# Substitutions in an antibody Fv against a cupin barrel protein

The target was a Cupin 2 conserved barrel domain-containing protein from Rhodospirillales, possibly just one domain of it.

Target sequence: MSVQAYHQSLETKGYDAPVEKTWTPHRLNDTHTHDVDLYLYILDGEMTVSGPGYSTVCRPGDTIEVPGSQDHVEQVGDQGVRFLVATRPAGA

Starting antibody Fv: VH: EVQLVESGGGLVQPGGSLRLSCAASGFSVSYYKIHWVRQAPGKGLEWVAYIFPPTDTIYYADSVKGRFTISADTSKNTAYLQMNSLRAEDTAVYYCARLGYSPSSFSQAIGYWGQGTLVTVSS VL: DIQMTQSPSSLSASVGDRVTITCRASQSDPDDLAWYQQKPGKAPKLLIYSADKLQSGVPSRFSGSRSGTDFTLTISSLQPEDFATYYCQQSEGYLFTFGQGTKVEIK

In silico complex, binder last:
């Protein structure tokens, strides 16, 4: 997906304006939840997002939505990751 | 209730070995990093290592690499710190710890701590 | 290892004083900065996560703020139970690093 398509989809899906984040190599966010839904777009590098019954390697151009209250883990690859993240109220 | 209880501290001579245990309750170690953090007498906090059992991911502080080994036994809900080639500067209270509650953020702040176990390395 | 500079290393204050403790971190991401309180013989207690978010059960007189890589813990009106040592802590990649600590003593 292009970054333009991601931005266009934010309004349709009801997400707020995204924030750019950069995480350094080997960051590991252990099992946690959020009280919001997340919508990510990978700009550079690599990150694995996993939860019950799934594990997805996200690379530049990939998106992933993580529902609020869903247990998940983020694990950053060897080159770090730069990404956009947008949020909306859970269950929106 | 989330609890962590350290055990296995004691007096040991330089060059000796000691194994610490961290018994967890109220949560499964299968879901969380288990950290070891130490504090020398009268000094500040120093992160030592963590293990993330789901992927067997392990990292150490440079000060302990090659001498300490962290492990977990998920069937006993317990983590371990094997400390070898101990030095006087390893004298500290050793805490095991876990991620705290941090909603609407990506924080990895450490919110649940054990009571600590004292390791003394002395001739 | 990543260096953090926490200041001051100690301070003397009276009940009711406004107390400010600072940390300079190696990076500016607020999600990677936390503040802890520790009393003698006790484990550290998490006060602030993500630079400015108050942990559940922590009094509202505690607050955190950020300007670039400079992070601040403020106690708006010091109480008797606040005499303790305070640590900032950052994470970067897999590394967790604590500041040297700030001891807050009775004047």
């Amino acid at each position: 997906m292009s970054v333009q398509a991601y931005h266009q989809s934010l309004e349709t899906k009801g997400y707020d304006a995204p924030v750019e984040k950069t995480w350094t190599p080997h960051r590991l966010n252990d099992t946690h939840t959020h009280d919001v839904d997340l919508y990510l777009y990978i700009l550079d590098g690599e990150m694995t997002v996993s939860g019950p019954g799934y594990s997805t390697v996200c690379r530049p151009g990939d998106t992933i939505e993580v529902p609020g209250s869903q247990d998940h883990v983020e694990q950053v690859g060897d080159q770090g990751v730069r990404f956009l993240v947008a949020t909306r109220p859970a269950g929106a | 209730e989330v609890q962590l209880v350290e055990s296995g501290g004691g007096l040991v001579q330089p060059g000796g070995s000691l194994r610490l245990s961290c018994a967890a309750s109220g949560f499964s170690v299968s879901y969380y990093k288990i950290h070891w953090v130490r504090q020398a007498p009268g000094k500040g906090l120093e992160w030592v290592a963590y293990i993330f059992p789901p992927t067997d991911t392990i990292y150490y502080a440079d000060s302990v690499k090659g001498r300490f080994t962290i492990s977990a036994d998920t069937s006993k809900n317990t983590a371990y710190l094997q400390m070898n080639s101990l030095r006087a500067e390893d004298t500290a209270v050793y805490y095991c710890a876990r991620l705290g509650y941090s909603p609407s953020s990506f924080s990895q702040a450490i919110g649940y701590w054990g009571q600590g176990t004292l390791v003394t390395v002395s001739s | 290892d990543i260096q953090m500079t926490q200041s001051p290393s100690s301070l003397s204050a009276s009940v009711g004083d406004r107390v400010t403790i600072t940390c300079r971190a190696s990076q500016s991401d607020p999600d990677d900065l936390a503040w802890y309180q520790q009393k003698p013989g006790k484990a550290p207690k998490l006060l602030i996560y993500s630079a400015d978010k108050l942990q559940s059960g922590v009094p509202s007189r505690f607050s955190g703020s950020r300007s670039g890589t400079d992070f601040t813990l403020t106690i708006s009106s010091l109480q008797p139970e606040d005499f303790a040592t305070y640590y900032c802590q950052q994470s970067e990649g897999y590394l967790f690093t604590f500041g040297q600590g700030t001891k807050v003593e009775i004047k």

Residues are numbered sequentially along each chain, without an antibody numbering scheme. All structures and binding effects described here were computed, and none was measured.

The site comprised the strands and loops from target K21 to D35, plus a strand segment from V73 to Q75. It mixed nonpolar side chains (W23, L28, V73) with histidines and charges of both signs. The starting Fv served as the first running best.

## Heavy-chain F52L + light-chain G93A

Heavy-chain F52, in CDR-H2, rested against target L28, D30 and V73, while light-chain G93, in CDR-L3, hydrogen-bonded through its backbone to target T24. The double mutant ranked far worse. It could not be placed reliably on the target, so no new contacts could be read, and neither substitution could be blamed individually.

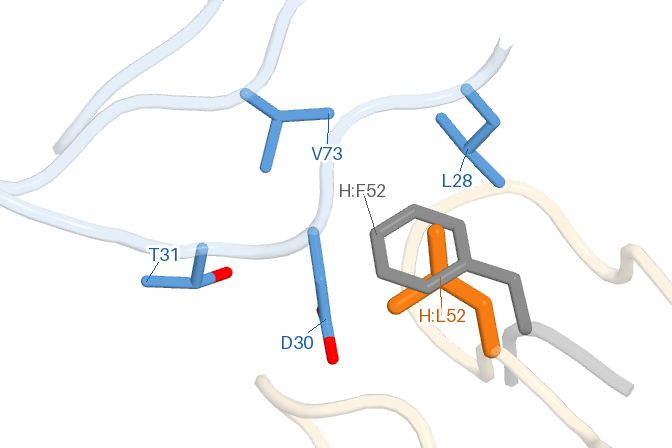
Heavy-chain F52L is shown with target L28, D30, T31 and V73, with the old side chain gray, the new one orange and target residues blue. Dashes in these pictures mark polar contacts in a single prediction; the text goes by what most predictions agree on, which may be fewer bonds.

## Light-chain G93T

Threonine replaced the glycine whose backbone bonded to target T24. This mutant underperformed in silico, although it kept that bond and added a side-chain hydrogen bond to T24. Glycine adopts backbone conformations that are costly for other residues, so strain in the loop may have outweighed the extra contact.

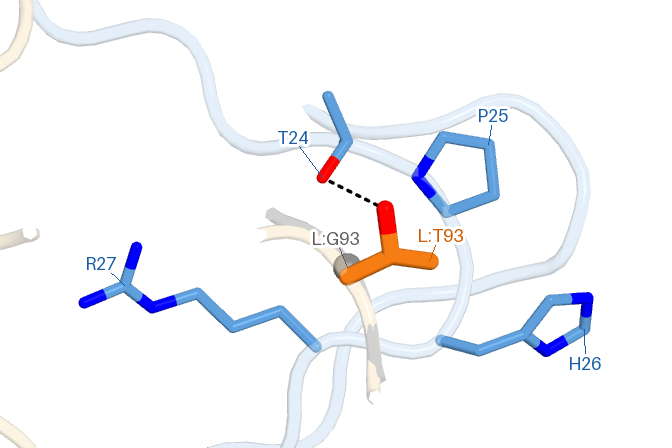
Light-chain G93T is shown beside target T24, P25, H26 and R27.

## Heavy-chain F106N

In CDR-H3, F106 lay against target K21, W23, H34, L38 and E74, and its backbone bonded to R27. Asparagine ranked about the same and was not adopted.

N106 retained the backbone bond and the W23 contact, and hydrogen-bonded to target H32. Among other shifts, heavy-chain K33 gained a salt bridge to target D30, while light-chain D29 lost one to target K21. New polar contacts may have offset the lost ring.

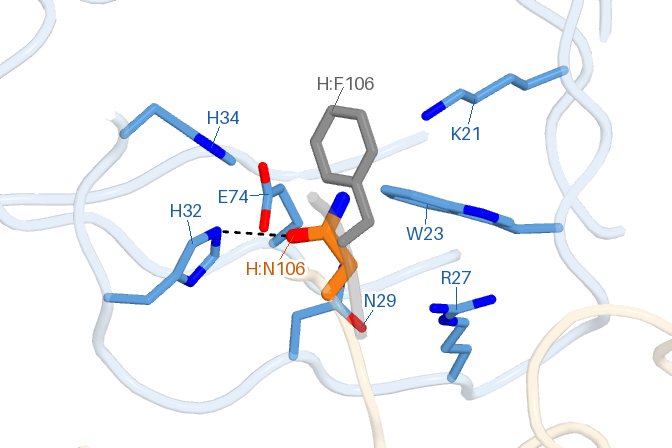
Heavy-chain F106N is shown among target residues including W23, R27, H32 and H34.

## Heavy-chain K33H

K33, in CDR-H1, ran along target L28 and D30, bonding to the L28 backbone with its side chain and to D30 with its own backbone. Histidine was predicted to be severely damaging, and no trustworthy complex emerged. A shorter, rigid and mostly neutral side chain probably fitted poorly where the flexible lysine had reached.

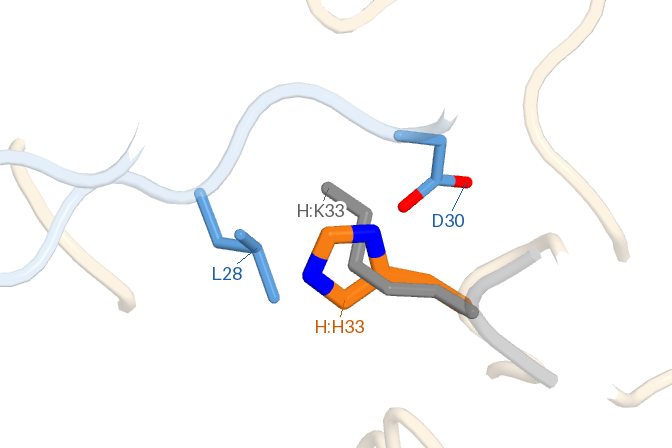
Heavy-chain K33H is shown with target L28 and D30.

## Heavy-chain F106L + light-chain G93L

Leucines replaced both the ring beside target W23 and H34 and the glycine bonded to target T24. The pair came out behind in the prediction. The Fv docked differently, with heavy-chain L106 against target P18 and L84, and light-chain L93 against target V85 and T87. Losing the glycine may have contributed, as in G93T, but the two effects were not separable.

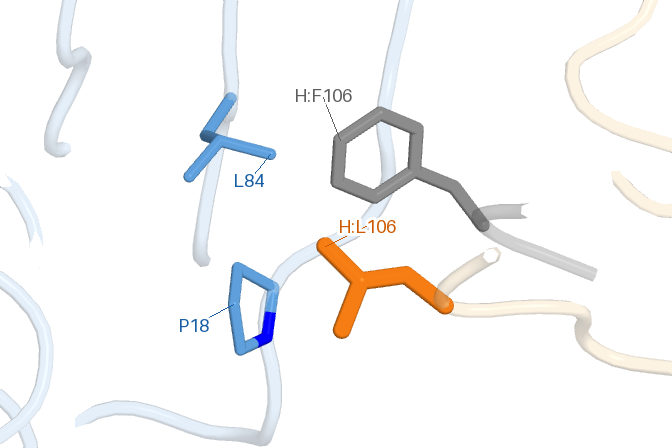
Heavy-chain F106L is shown with target P18 and L84, with the old binder superimposed on the new pose.

## Light-chain G93R

The glycine bonded to target T24 was exchanged for a long, positively charged residue. The calculation disfavored it. R93 preserved the backbone bond and touched target P25, but heavy-chain S105 lost its backbone bond to target H34, and heavy-chain F106 lost contact with target E74. Two quite different side chains had each added a contact yet fallen behind, suggesting that glycine's small size or flexibility mattered.

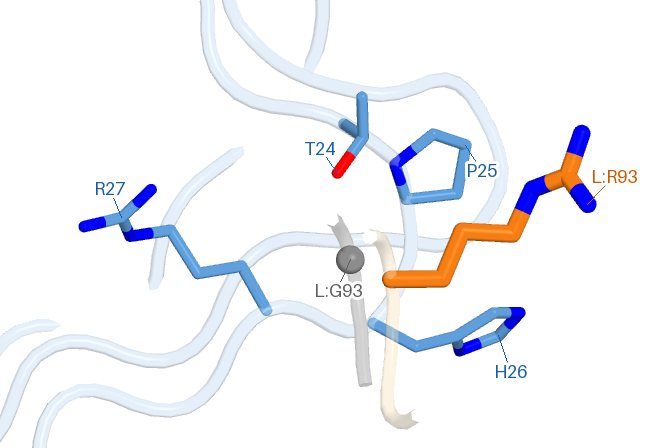
Light-chain G93R is shown near target T24, P25, H26 and R27.

## Heavy-chain Y50L + F52L

Two CDR-H2 aromatics became leucine: Y50, which only grazed target H26 and L28, and F52, which covered target L28, D30 and V73. The mutant underperformed badly in silico, and its placement on the target was uncertain. F52L had now appeared in two large setbacks, hinting that its ring mattered, though it had been paired each time.

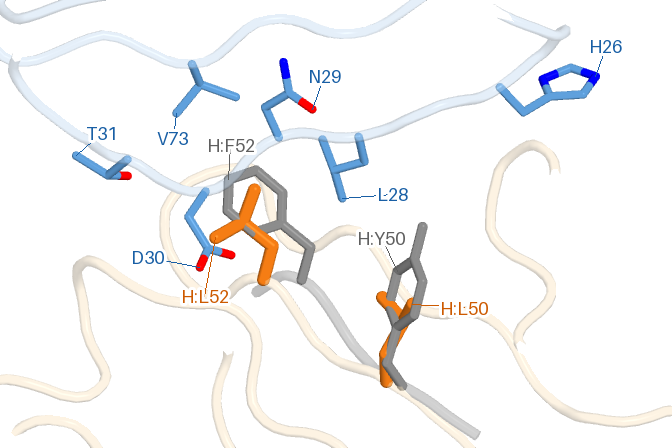
Heavy-chain Y50L + F52L is shown with target residues including H26, L28, D30 and V73.

## Light-chain P30E

P30, in CDR-L1, had no persistent contact with the target. Glutamate ranked better, and this mutant became the running best.

E30 made no persistent contact in this model either, and heavy-chain L99, S105 and F106 lost interactions with target D30, H34 and E74, respectively. The contacts therefore did not explain the gain. Removing proline may have relaxed the loop, or added negative charge may have suited target K21 and R27, which already paired with CDR-L1 aspartates.

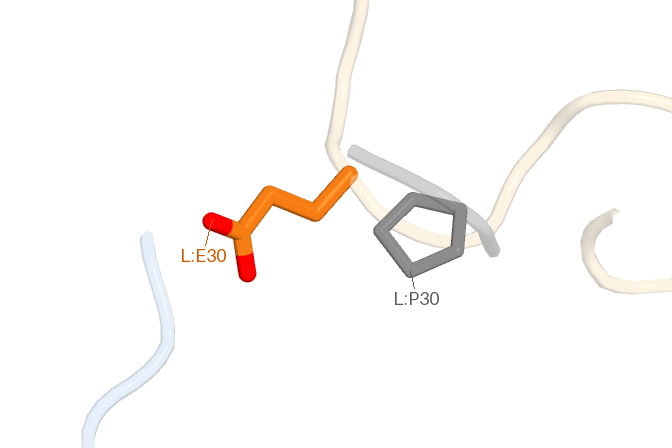
Light-chain P30E is shown with the old binder superimposed on the new pose and no target residue near enough to draw.

## Heavy-chain F52L + F106E

In the running best, F52 contacted target L28, D30 and V73, and F106 contacted target K21, W23, H34 and L38. Replacing both was strongly disfavored by the calculation.

L52 reached only L28. E106 formed a salt bridge with K21 and a hydrogen bond to H34, but sat near the negative target E74, and light-chain D31 lost its own bridge to K21. Reduced packing, charge repulsion or both could have been responsible.

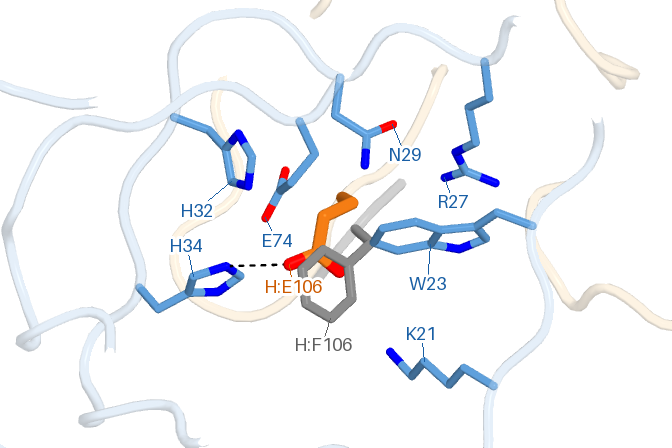
Heavy-chain F106E is shown among target residues including K21, W23, H34 and E74.

## Heavy-chain S105T

S105, in CDR-H3, now only brushed target H34. Threonine was predicted to be tolerated, with essentially no change in rank, and the running best stayed in place. T105 touched H34 just as lightly, so its extra methyl group apparently found little to do.

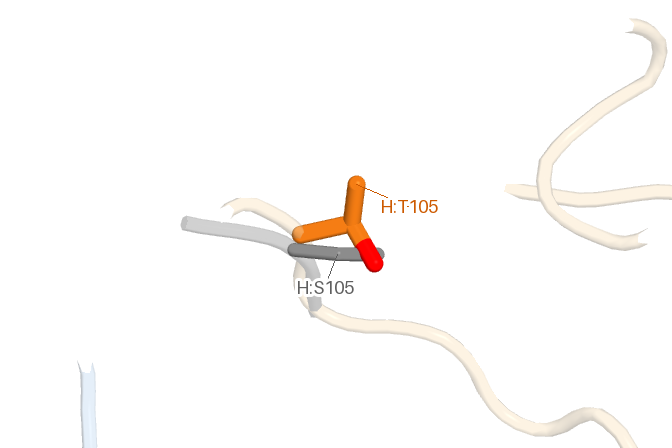
Heavy-chain S105T is shown with no target residue close enough to draw.

## Heavy-chain Y59P + Y101F

Y59, in CDR-H2, lay against target H26 and hydrogen-bonded to it. In the running best, Y101 of CDR-H3 touched target D30 and H32 and bonded to both the side chain and backbone of D30. The double mutant came out far behind in the prediction.

P59 had no lasting target contact, and F101 merely grazed target T33. Heavy-chain S104 and S105 gained backbone bonds to the target, but these evidently did not compensate. Losing either tyrosine's hydrogen bonding could have been costly, and proline may also have distorted the backbone.

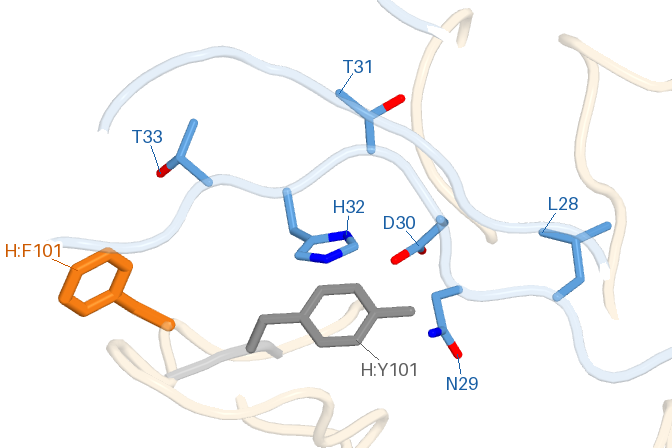
Heavy-chain Y101F is shown along the target segment from L28 to T33.

## Heavy-chain Y31N

This CDR-H1 tyrosine leaned on target T31 and hydrogen-bonded to it through its backbone. Asparagine ranked worse. It kept those interactions, but neighboring heavy-chain Y32 lost its packing against target T31, while heavy-chain L99 and Q108 gained packing elsewhere. These mixed changes gave no clear explanation, although the ring may have helped to position the loop.

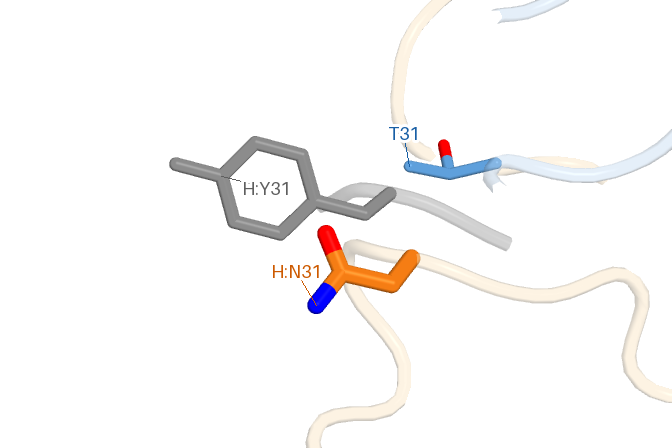
Heavy-chain Y31N is shown next to target T31.

## Heavy-chain S105T + A109Y

Both positions lay in CDR-H3, where S105 skimmed target H34 and A109 had no regular target contact. The mutant outperformed the running best in silico, and both substitutions were carried forward with light-chain P30E.

Neither new residue added a contact, and heavy-chain Y31 and Q108 lost hydrogen bonding to the target, so the interface did not account for the gain. Because S105T alone had been neutral, A109Y was implicated, by itself or together with the threonine. The larger side chain might have supported the loop from within the Fv.

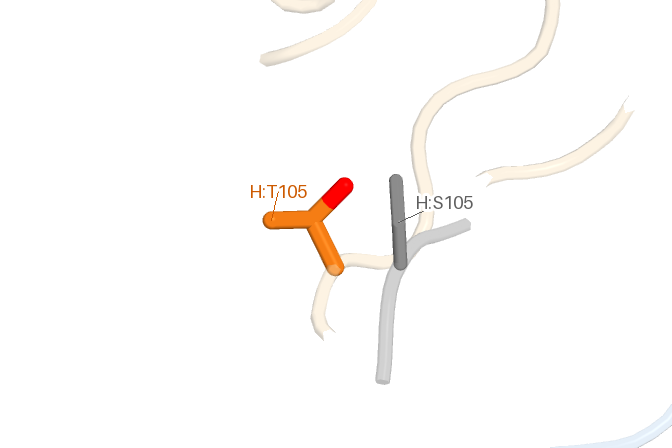
Heavy-chain S105T is shown without target residues, as none lay within drawing range.

## Heavy-chain K33A

Alanine truncated the lysine that lay across target L28 and D30 and bonded to the L28 backbone. The substitution was predicted to be damaging. A33 kept only its backbone bond to D30. Heavy-chain Y50 and Q108 picked up contacts with target L28, while heavy-chain T57 lost its own. Together with K33H, this suggested a need for lysine's reach and terminal amine.

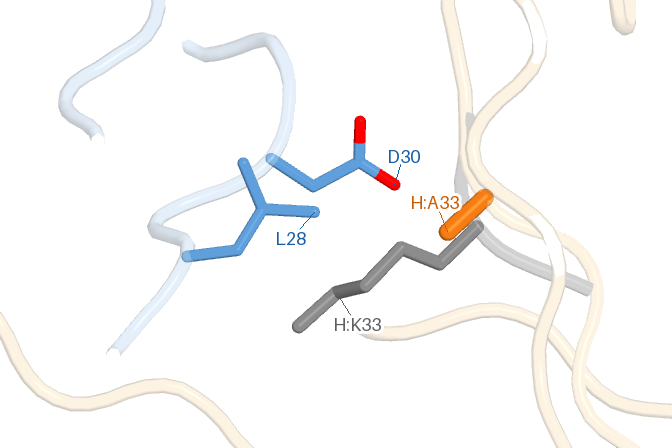
Heavy-chain K33A is shown beside target L28 and D30.

## Heavy-chain Y101H + F106M

Y101 now bonded to the backbone of target L28 and D30 and touched N29, D30 and H32. F106 sat against target K21, W23, H34, L38 and V85. The calculation favored the double mutant, which became the running best.

H101 hydrogen-bonded to the side chain of target D30 and the backbone of T31, while still touching H32. M106 settled among target W23, N29, H32 and H34 and kept the backbone bond to R27. Heavy-chain T55 gained a hydrogen bond to target Q75, and heavy-chain Y31 regained its backbone pairing with target T31. The compact, polar histidine may have suited this loop, but this comparison alone could not apportion credit.

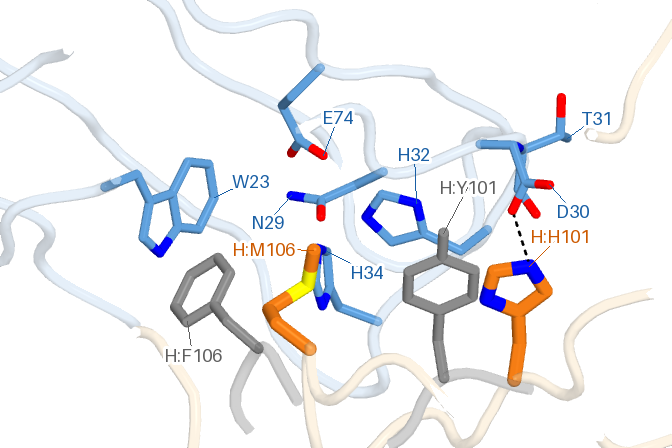
Heavy-chain Y101H + F106M is shown with target residues including W23, D30, T31, H32 and H34.

## Heavy-chain M106F

The methionine among target W23, N29, H32 and H34 was returned to phenylalanine, with heavy-chain H101 retained. The mutant came out about level in the prediction, so methionine stayed. F106 touched target K21, W23 and H34 and maintained the backbone bond to R27. Since the two residues were roughly interchangeable, Y101H was the likely source of the preceding gain.

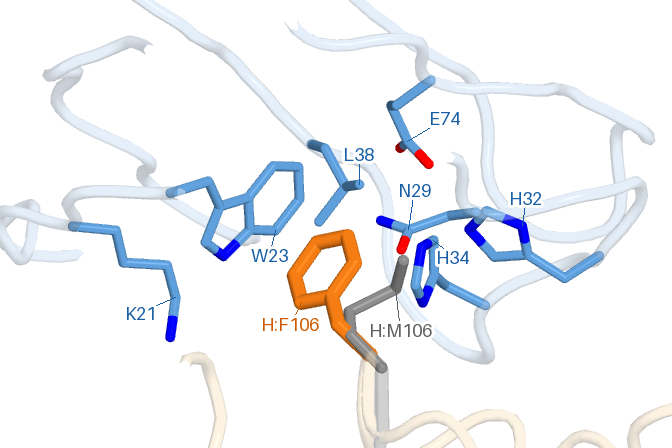
Heavy-chain M106F is shown among target residues including K21, W23, H32 and H34.

## Heavy-chain S102G

S102, in CDR-H3, had no sustained contact with the target. Glycine underperformed in silico. It made no contact itself, but heavy-chain T55 lost its bond to target Q75, heavy-chain M106 lost touch with target H32, and light-chain D29 with target W23. Extra flexibility in CDR-H3 may have loosened the wider interface.

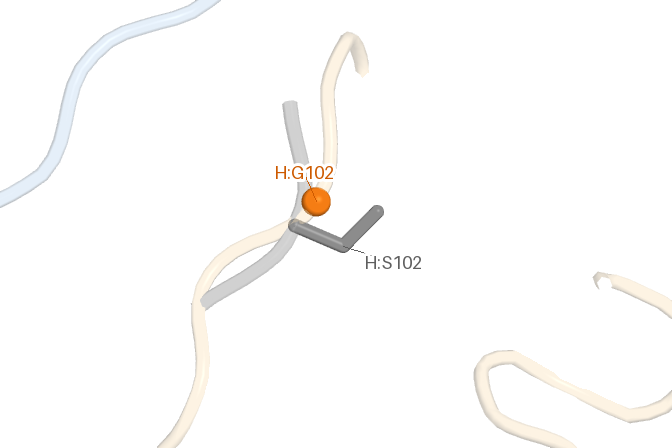
Heavy-chain S102G is shown with no target residue near enough to include.

## Heavy-chain Y50S + L99F

Y50 lightly touched target H26 and L28, and L99, in CDR-H3, just reached target D30. The mutant ranked far worse.

S50 fell out of contact, and F99 only skimmed target L28 and D30. Losses elsewhere included the bond from heavy-chain T55 to target Q75 and a salt bridge that light-chain E30 had by then formed with target K21. A cavity at one position or crowding at the other could have disturbed the support beneath the loops.

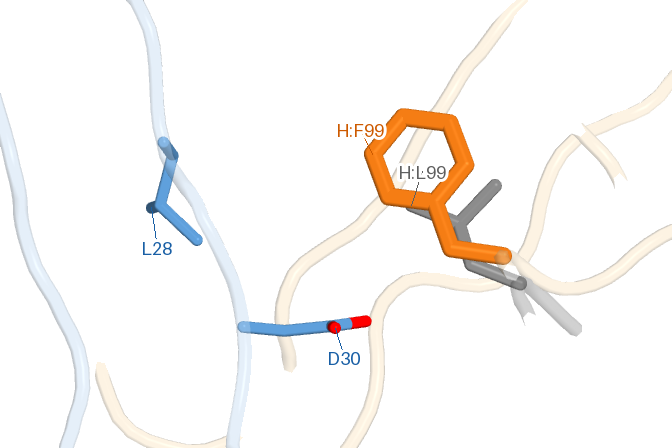
Heavy-chain L99F is shown with target L28 and D30.

## Light-chain P30E with heavy-chain Y101H + S105T + F106M + A109Y

The overall best design carried these substitutions. It ranked far better than the starting Fv, and its interface was predicted with confidence.

Final sequence: VH: EVQLVESGGGLVQPGGSLRLSCAASGFSVSYYKIHWVRQAPGKGLEWVAYIFPPTDTIYYADSVKGRFTISADTSKNTAYLQMNSLRAEDTAVYYCARLGHSPSTMSQYIGYWGQGTLVTVSS VL: DIQMTQSPSSLSASVGDRVTITCRASQSDEDDLAWYQQKPGKAPKLLIYSADKLQSGVPSRFSGSRSGTDFTLTISSLQPEDFATYYCQQSEGYLFTFGQGTKVEIK

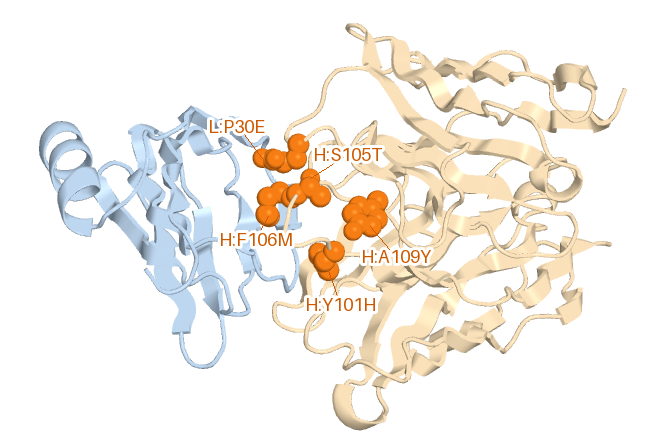
The whole final complex is shown with the target pale blue, the binder pale orange and the side chains that differ from the start as orange spheres.

## What the predictions favored against this target

The heavy chain carried the modelled interface along target H26 to D35. The predictions favored lysine at heavy-chain position 33, reaching the backbone of target L28, and tyrosine over asparagine at heavy-chain position 31. At heavy-chain position 101 they favored histidine, bonded to target D30 and T31. Heavy-chain F52 against target L28 and V73, and heavy-chain Y59 against target H26, appeared worth keeping, though they were changed only in pairs. Heavy-chain position 106 was more permissive: phenylalanine, methionine and asparagine were all tolerated, each touching target W23 and keeping the backbone bond to R27.

On the light chain, the predictions favored an acidic CDR-L1, with D29, E30 and D32 facing target K21 and R27, and glycine at position 93 beside target T24. Residues without direct contacts also mattered, as heavy-chain S102 and Y109 (the latter tested with T105) were both preferred.

The calculations argued against enlarging light-chain G93, shortening heavy-chain K33 or introducing glycine at heavy-chain position 102. They strongly disfavored every pair that removed a CDR-H2 aromatic, including those that also put glutamate near target E74 or removed the hydrogen-bonding group at heavy-chain position 101.